A glutamate in a short loop, with a glycine close by on either side, marks this site on a type II toxin-antitoxin system RelE/ParE family toxin from the Terrabacteria group. The binder is a nanobody whose framework meets that glutamate, while its CDR loops cover neighbouring strands and the toxin's tail.

Target sequence: MSAWRIKVSHEATSALRRLDRNTQERMKKAIDRLGLDPSPGPGKDIRPVHGVEGLLRLRVGDWRILFTLNKLDREVFILAVRPRGQAYRNT

Starting nanobody: QVQLVESGGGLVQAGGTLKLSCAASGSISSFFLMAWYRQAPGKQRELVASIWIPGRTSYADSVKGRFTISKDNAENTLYLRMNSLKPEDTAVYYCKAARFSGDEIAAYWGQGTQVTVSS

Predicted starting complex, target first:
């Protein structure tokens, strides 16, 4: 089983750079683990985002990594890194 | 607040082509996702095609190779070009868009446009 390619949006890159070094290291480890297996499973706090089909979230401490998958290209796209408390609104 | 209005639906014979448009009342460059869904009578609404920032597209297996999603940021419009239409493509087609609003995700839906494909 080959690793998934990781791509990171400009927004997510900027958010990661603003974190302290210890948090950046935890986030890097979490993102690398996504590249090995981005599917939900034991010890991985990965859940679908309610109301946005195809969007997944990974909890890392007080942060959430929002990402999508492209199965054809075996690619994980990191869309955003945001604090806990994200809510879905259907307008 | 953003309104989405679909157009371009209608009646077409099998094998035909239609192009749907979804006009937004504001800038679409702020959405990380725009998508087309469809709902046939008696069925649940299903995802047809999506476009994610910065331009990555995805399609339901049933429409791959036949449908093309695209958008025009200058005209604030999402498109769905549908080729080789089949009777099973008959449905109401809906436009959806999602963006961040503060710490929340805001989603918007259009009213739908009817596509009917006859034998």
């Amino acid at each position: 089983m080959s690793a998934w390619r990781i791509k990171v949006s400009h927004e997510a890159t900027s958010a990661l750079r603003r974190l302290d070094r210890n948090t950046q290291e935890r986030m890097k480890k979490a993102i690398d683990r996504l590249g090995l297996d981005p599917s939900p499973g034991p010890g991985k706090d990965i859940r679908p985002v309610h109301g946005v089909e195809g969007l997944l979230r990974l909890r890392v401490g007080d942060w959430r990594i929002l990402f999508t998958l492209n199965k054809l290209d075996r690619e994980v796209f990191i869309l955003a890194v945001r604090p806990r408390g994200q809510a879905y609104r259907n307008t | 607040q953003v309104q989405l209005v679909e157009s371009g639906g209608g009646l077409v014979q099998a094998g035909g082509t239609l192009k749907l448009s979804c006009a937004a009342s504001g800038s679409i460059s702020s959405f990380f996702l725009m998508a087309w869904y469809r709902q046939a009578p008696g069925k649940q609404r299903e995802l047809v095609a999506s476009i994610w920032i910065p331009g990555r597209t995805s399609y339901a297996d049933s429409v791959k190779g036949r449908f093309t999603i695209s958008k025009d940021n200058a005209e604030n419009t999402l498109y769905l070009r549908m080729n080789s239409l089949k009777p099973e493509d008959t449905a109401v087609y809906y436009c959806k868009a999602a963006r961040f609003s503060g710490d929340e995700i805001a989603a918007y839906w259009g009213q739908g446009t009817q596509v009917t494909v006859s034998s």

All structures and binding changes here are computed, and none is measured. Numbering runs sequentially along each chain rather than following an antibody scheme. Mutations are always in the binder, and each variant is compared with the parent sequence, the best design up to that point.

## Variant 1: A107I

A107I in the binder is expected to raise affinity for the target. This CDR3 alanine lies against target Y88 and forms backbone hydrogen bonds with R89 and T91. Isoleucine instead rests on target G51 and V52, and binder I105 also reaches V52. Although binder E104 loses its salt bridge to target R89, the larger hydrophobic side chain seems to suit this nonpolar patch. A107I enters the parent sequence.

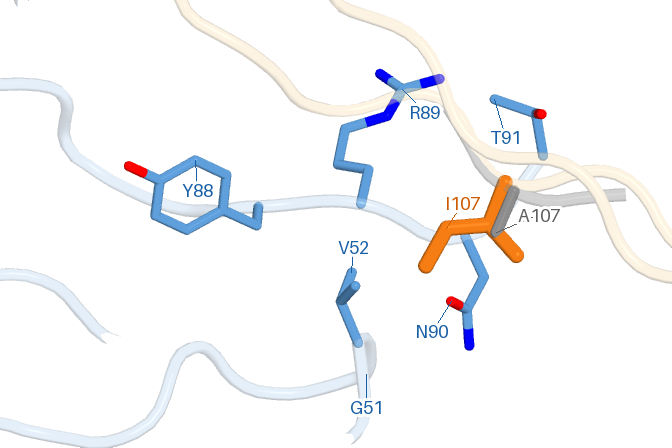
A107I beside target G51, V52 and Y88 to T91, with the old side chain gray, the new one orange and target residues blue. Throughout, dashed lines are the polar contacts of just the one model drawn; the discussion ignores those that don't recur across predictions.

## Variant 2: K96N/Y108H

Grafting K96N/Y108H onto the parent sequence loosens its predicted grip. In CDR3, K96 donates a hydrogen bond to the backbone of target G51, whereas the shorter asparagine makes no lasting contact. Neither does tyrosine or histidine at 108. The lost bond is a plausible cause, though the mutations are not tested apart. Both are dropped.

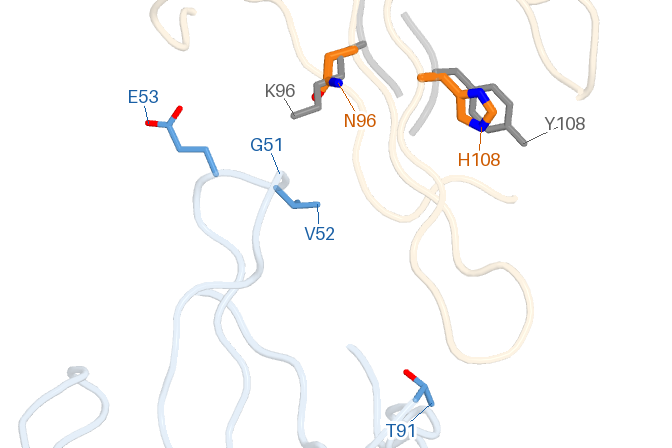
K96N/Y108H with target G51, V52, E53 and T91.

## Variant 3: L33I/F100S

Let's talk about L33I/F100S. It badly hurts predicted binding. F100 in CDR3 spreads its ring over target L66, L79, A80 and R82, and serine retains only R82. In CDR1, position 33 just grazes the target with either side chain. Uncovering the hydrophobic strand surface probably explains the loss, although L33I may contribute. The pair is discarded.

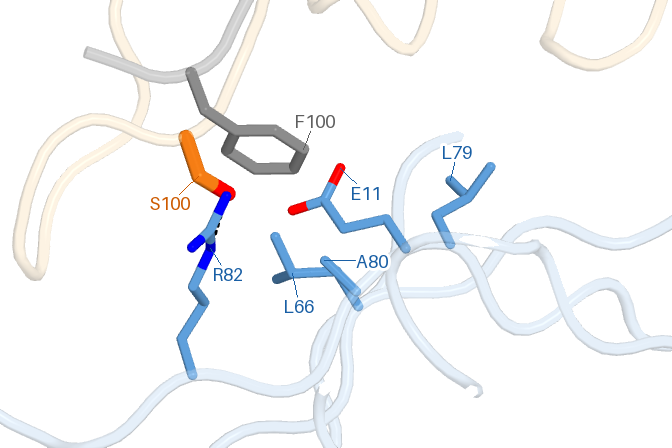
F100S with target E11, L66, L79, A80 and R82.

## Variant 4: S101E

S101E in the binder is expected to leave affinity about the same. The CDR3 serine has no stable partner, while glutamate forms a salt bridge with target R89. Meanwhile, binder I105 loses target V52. An exposed charge pair may gain little over contact with water, and serine stays.

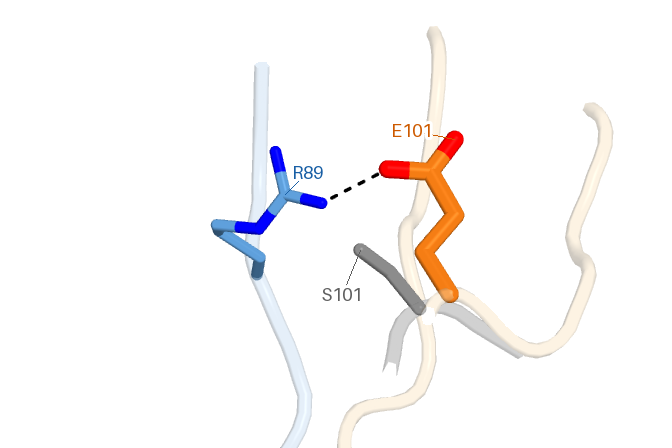
S101E beside target R89.

## Variant 5: F32K/R56T

Adding F32K/R56T to the parent sequence greatly weakens its modelled grip. In the parent, F32 of CDR1 covers target L55 and L79, and R56 of CDR2 leans on N70. The variant has no reliable docked position, so its contacts cannot be read. A charged lysine would be a poor partner for those leucines, but the threonine could also matter. Neither is kept.

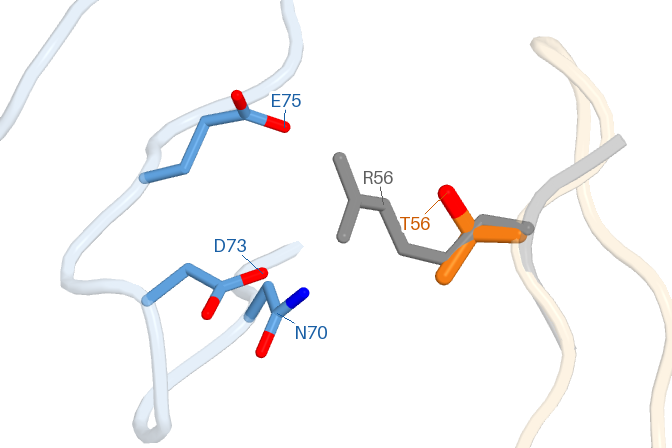
R56T laid onto the earlier design's pose, near target N70, D73 and E75.

## Variant 6: F100V/A106E

Consider F100V/A106E. It sharply reduces predicted binding, leaving the placement of the nanobody uncertain. Valine is hydrophobic but probably too short to span target L66, L79, A80 and R82 as phenylalanine does. A106E adds a charge at a CDR3 position with no regular target contact, and its share of the loss is unknown. The parent stands.

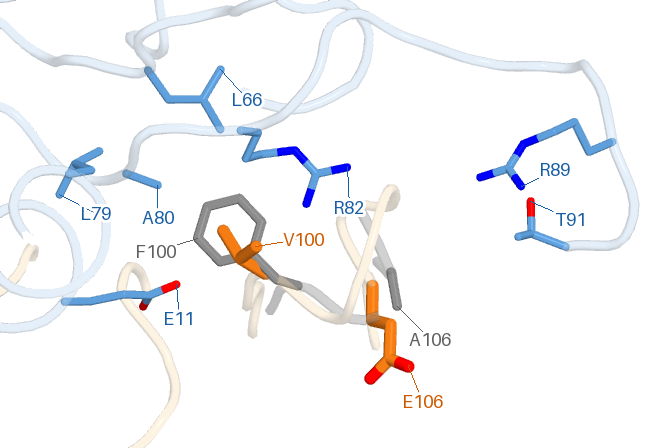
F100V/A106E with target E11, L66, L79, A80, R82, R89 and T91.

## Variant 7: P54N/R56M

P54N/R56M in the binder is expected to increase affinity. Both mutations are in CDR2. Asparagine keeps the proline's contact with target F77, and methionine reaches L69 as well as N70. Binder I53 shifts from target L79 to F77, and binder E104 regains its salt bridge to R89. A flexible, uncharged methionine may fit this strand better than arginine, while removing proline may let the loop settle. The two are carried forward together.

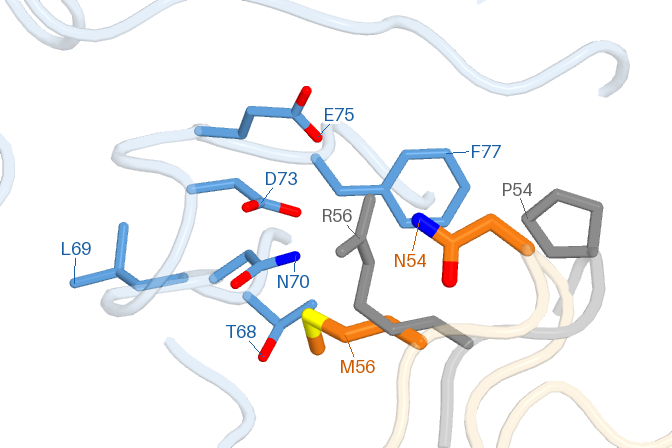
P54N/R56M with target T68, L69, N70, D73, E75 and F77.

## Variant 8: F32D/F100W

Grafting F32D/F100W onto the parent sequence severely loosens its predicted grip, and no dependable complex emerges. Binder F32 now covers target V52, L55 and L79, while F100 sits on the adjoining surface from L79 to E11. Aspartate would bring a charge onto nonpolar side chains, and tryptophan may be too bulky for its space. Either could be responsible, and both are rejected.

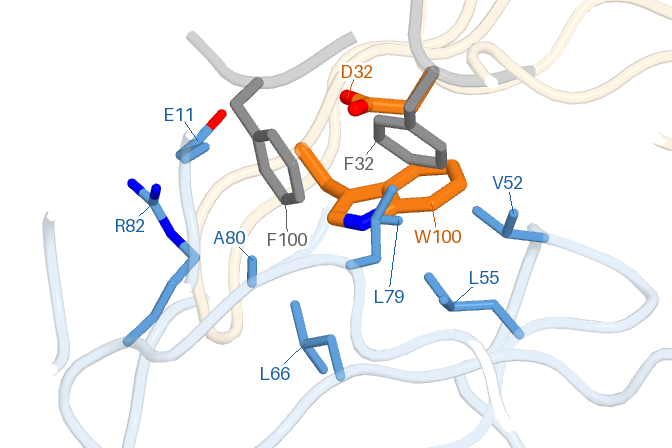
F32D/F100W laid onto the earlier design's pose, with target E11, V52, L55, L66, L79, A80 and R82.

## Variant 9: I107V

Let's talk about I107V. It hardly changes predicted binding. Isoleucine contacts target G51, V52 and N90, with backbone hydrogen bonds to T91. Valine, one carbon smaller, only brushes G51 and V52. Snug packing here appears dispensable as long as a branched hydrophobic side chain remains. The parent keeps isoleucine.

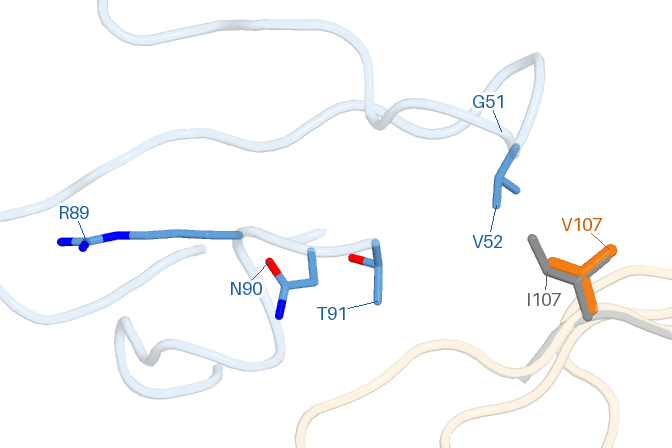
I107V with target G51, V52, R89, N90 and T91.

## Variant 10: D103N

D103N in the binder is expected to leave affinity essentially intact. The CDR3 aspartate forms a salt bridge with target R82. Neutral asparagine gives that up, but rests on target P83 and forms a backbone hydrogen bond with R64. The exchange looks even, suggesting that the charge is not essential. It is not adopted.

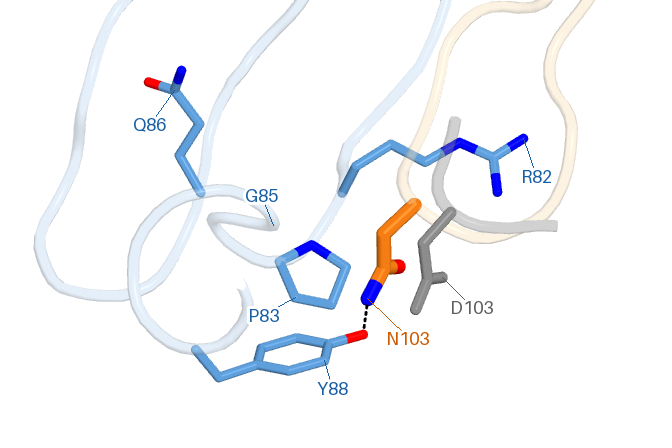
D103N with target R82, P83, G85, Q86 and Y88.

## Variant 11: I107L

Placing I107L in the parent sequence leaves its modelled grip much as it was. Leucine has the same volume as isoleucine but branches farther from the backbone, and it only skims target G51, V52 and N90. As with valine, hydrophobic character seems to count for more than exact shape. Isoleucine remains.

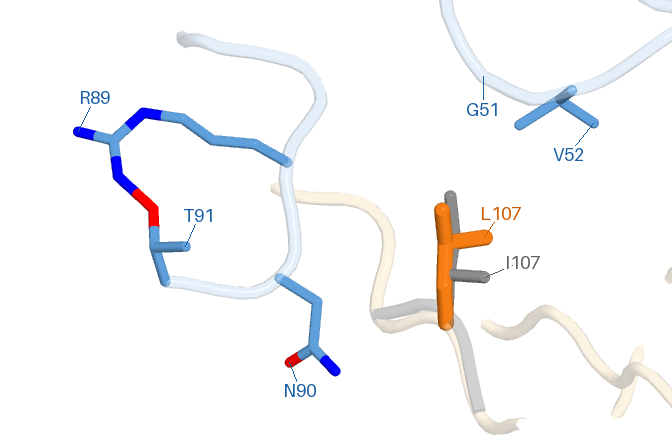
I107L with target G51, V52, R89, N90 and T91.

## Variant 12: F32Y

Now take F32Y. It greatly harms predicted binding, and the nanobody no longer docks convincingly. This mutation stands alone and adds just a hydroxyl to the ring that covers target V52, L55 and L79. That patch probably offers the hydroxyl neither room nor a hydrogen-bond partner. A need for a wholly nonpolar side chain would also fit the lysine and aspartate variants. Phenylalanine is retained.

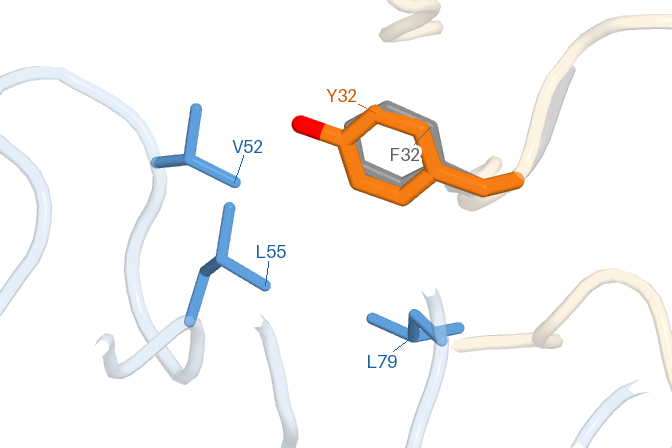
F32Y with target V52, L55 and L79.

## Variant 13: L33V/E104D

L33V/E104D in the binder is expected to improve affinity. Valine at 33, like leucine, makes only glancing contact with target V52. In CDR3, the shorter aspartate keeps the salt bridge to target R89 but lets go of A87. Elsewhere, binder W52 gains target L79, and binder I105 loses a backbone bond to R89. These small shifts do not clearly explain the gain or assign it to either mutation. Both join the parent sequence.

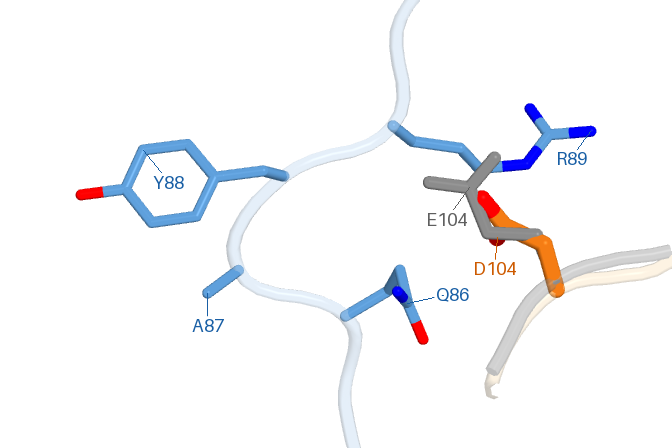
E104D with target Q86, A87, Y88 and R89.

## Variant 14: I107V

Grafting I107V onto the updated parent sequence leaves its predicted grip about the same. Isoleucine now lies on target G51 and V52 alone, and valine again touches them lightly. Tolerance for the smaller side chain thus holds in this background too. The parent is unchanged.

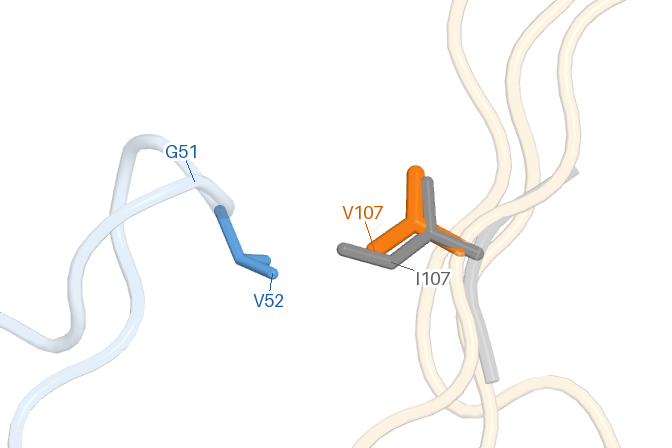
I107V beside target G51 and V52.

## Variant 15: I107D

Let's talk about I107D. It strongly hurts predicted binding. Aspartate loses target V52 and scarcely reaches G51. Binder F100 also loses target L79, and binder D104 its salt bridge to R89. Since valine and leucine are tolerated with light contact, the likely problem is a negative charge beside a nonpolar patch, not far from target E53. The mutation is discarded.

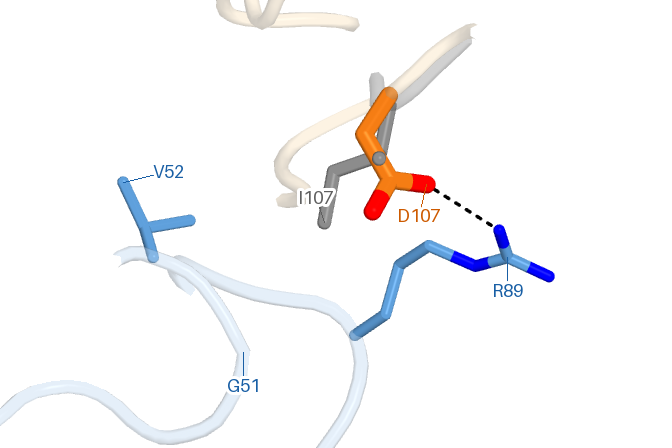
I107D with target G51, V52 and R89.

## Variant 16: D103N/I107V

D103N/I107V in the binder is expected to have little effect on affinity. D103 now leans on target Q86. Asparagine keeps that contact and adds P83 and a backbone hydrogen bond with R64. At 107, packing on target G51 and V52 gives way to backbone bonds with T91. Two individually neutral mutations stay neutral together, and neither is taken up.

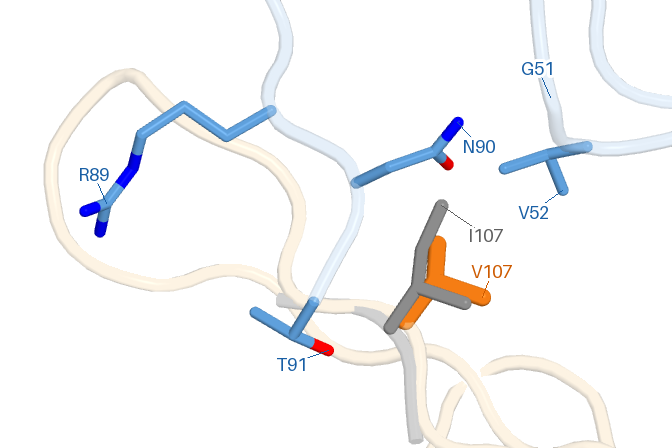
I107V with target G51, V52, R89, N90 and T91.

## Variant 17: V33I/W52D

Introducing V33I/W52D into the parent sequence greatly loosens its predicted grip, with no trustworthy binding arrangement. Binder W52, in CDR2, lays its broad ring across target G54, L55, T68 and L79. A small, charged aspartate could hardly replace that cover. This is the likelier cause, since V33 only grazes the target, but the isoleucine is never tested alone. Both are dropped.

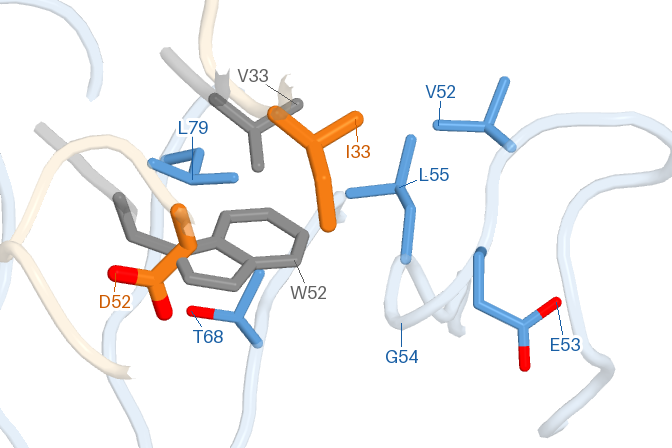
V33I/W52D with target V52, E53, G54, L55, T68 and L79.

## Variant 18: D103N

Consider D103N alone in the current parent. It makes little difference to predicted binding. Contact with target Q86 is replaced by faint touches on R64, R82, P83 and Y88, and binder D104 loses its salt bridge to R89. Such shifting contacts at no evident cost suggest a forgiving edge of the interface. Aspartate stays.

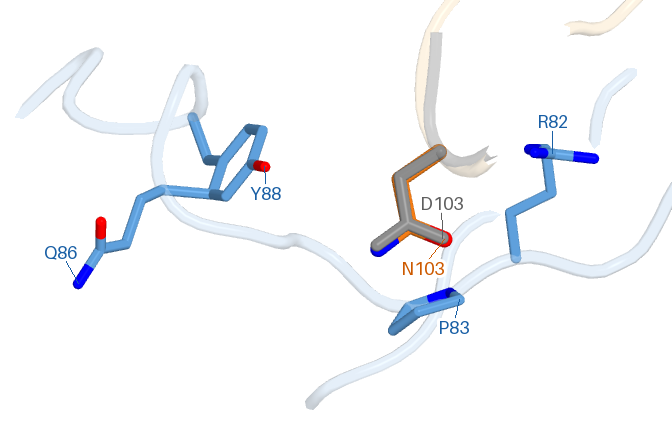
D103N with target R82, P83, Q86 and Y88.

## Variant 19: D104K/I105V

D104K/I105V in the binder is expected to leave affinity roughly intact. Lysine reverses the charge and loses the salt bridge, yet still lies against target R89. Next door in CDR3, valine trades isoleucine's packing on target V52 for slight contact with V49, V52 and L55. Unless the mutations offset each other, neither lost interaction is crucial. The parent is retained.

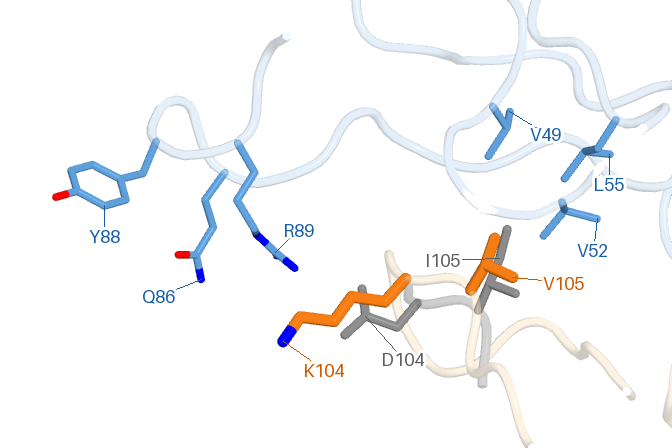
D104K/I105V with target V49, V52, L55, Q86, Y88 and R89.

## What the predictions favor

The best design comes from variant 13 and carries L33V/P54N/R56M/E104D/A107I. It is predicted to bind far better than the starting nanobody, with a confidently modelled interface.

Final nanobody: QVQLVESGGGLVQAGGTLKLSCAASGSISSFFVMAWYRQAPGKQRELVASIWINGMTSYADSVKGRFTISKDNAENTLYLRMNSLKPEDTAVYYCKAARFSGDDIAIYWGQGTQVTVSS

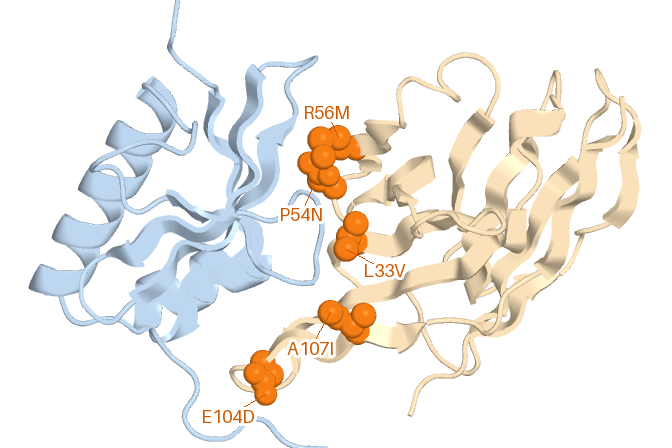
The final complex, with the target pale blue, the binder pale orange and side chains that differ from the start as orange spheres.

Above all, the predictions favor aromatic cover for the target's hydrophobic surface around L55, L66 and L79, supplied by binder F32, W52 and F100. The evidence is cleanest at 32, where even tyrosine is costly. Positions 52 and 100 are changed only alongside other mutations, but every such variant fares much worse.

Around this core, target G51 and V52 favor isoleucine, valine or leucine at binder 107. Binder N54 and M56 are favored as a pair against target F77, L69 and N70, as are V33 and D104, for less clear reasons. K96 appears worth keeping for its bond to the target G51 backbone. Framework Y37 and L47 meet target E53 in both the starting and final designs, but are untested.

Salt bridges from binder 101, 103 and 104 to target R82 or R89 seem to offer little. The changes to avoid are those that shrink or enlarge the central aromatic side chains, or put a charge or hydroxyl against the target's nonpolar patches.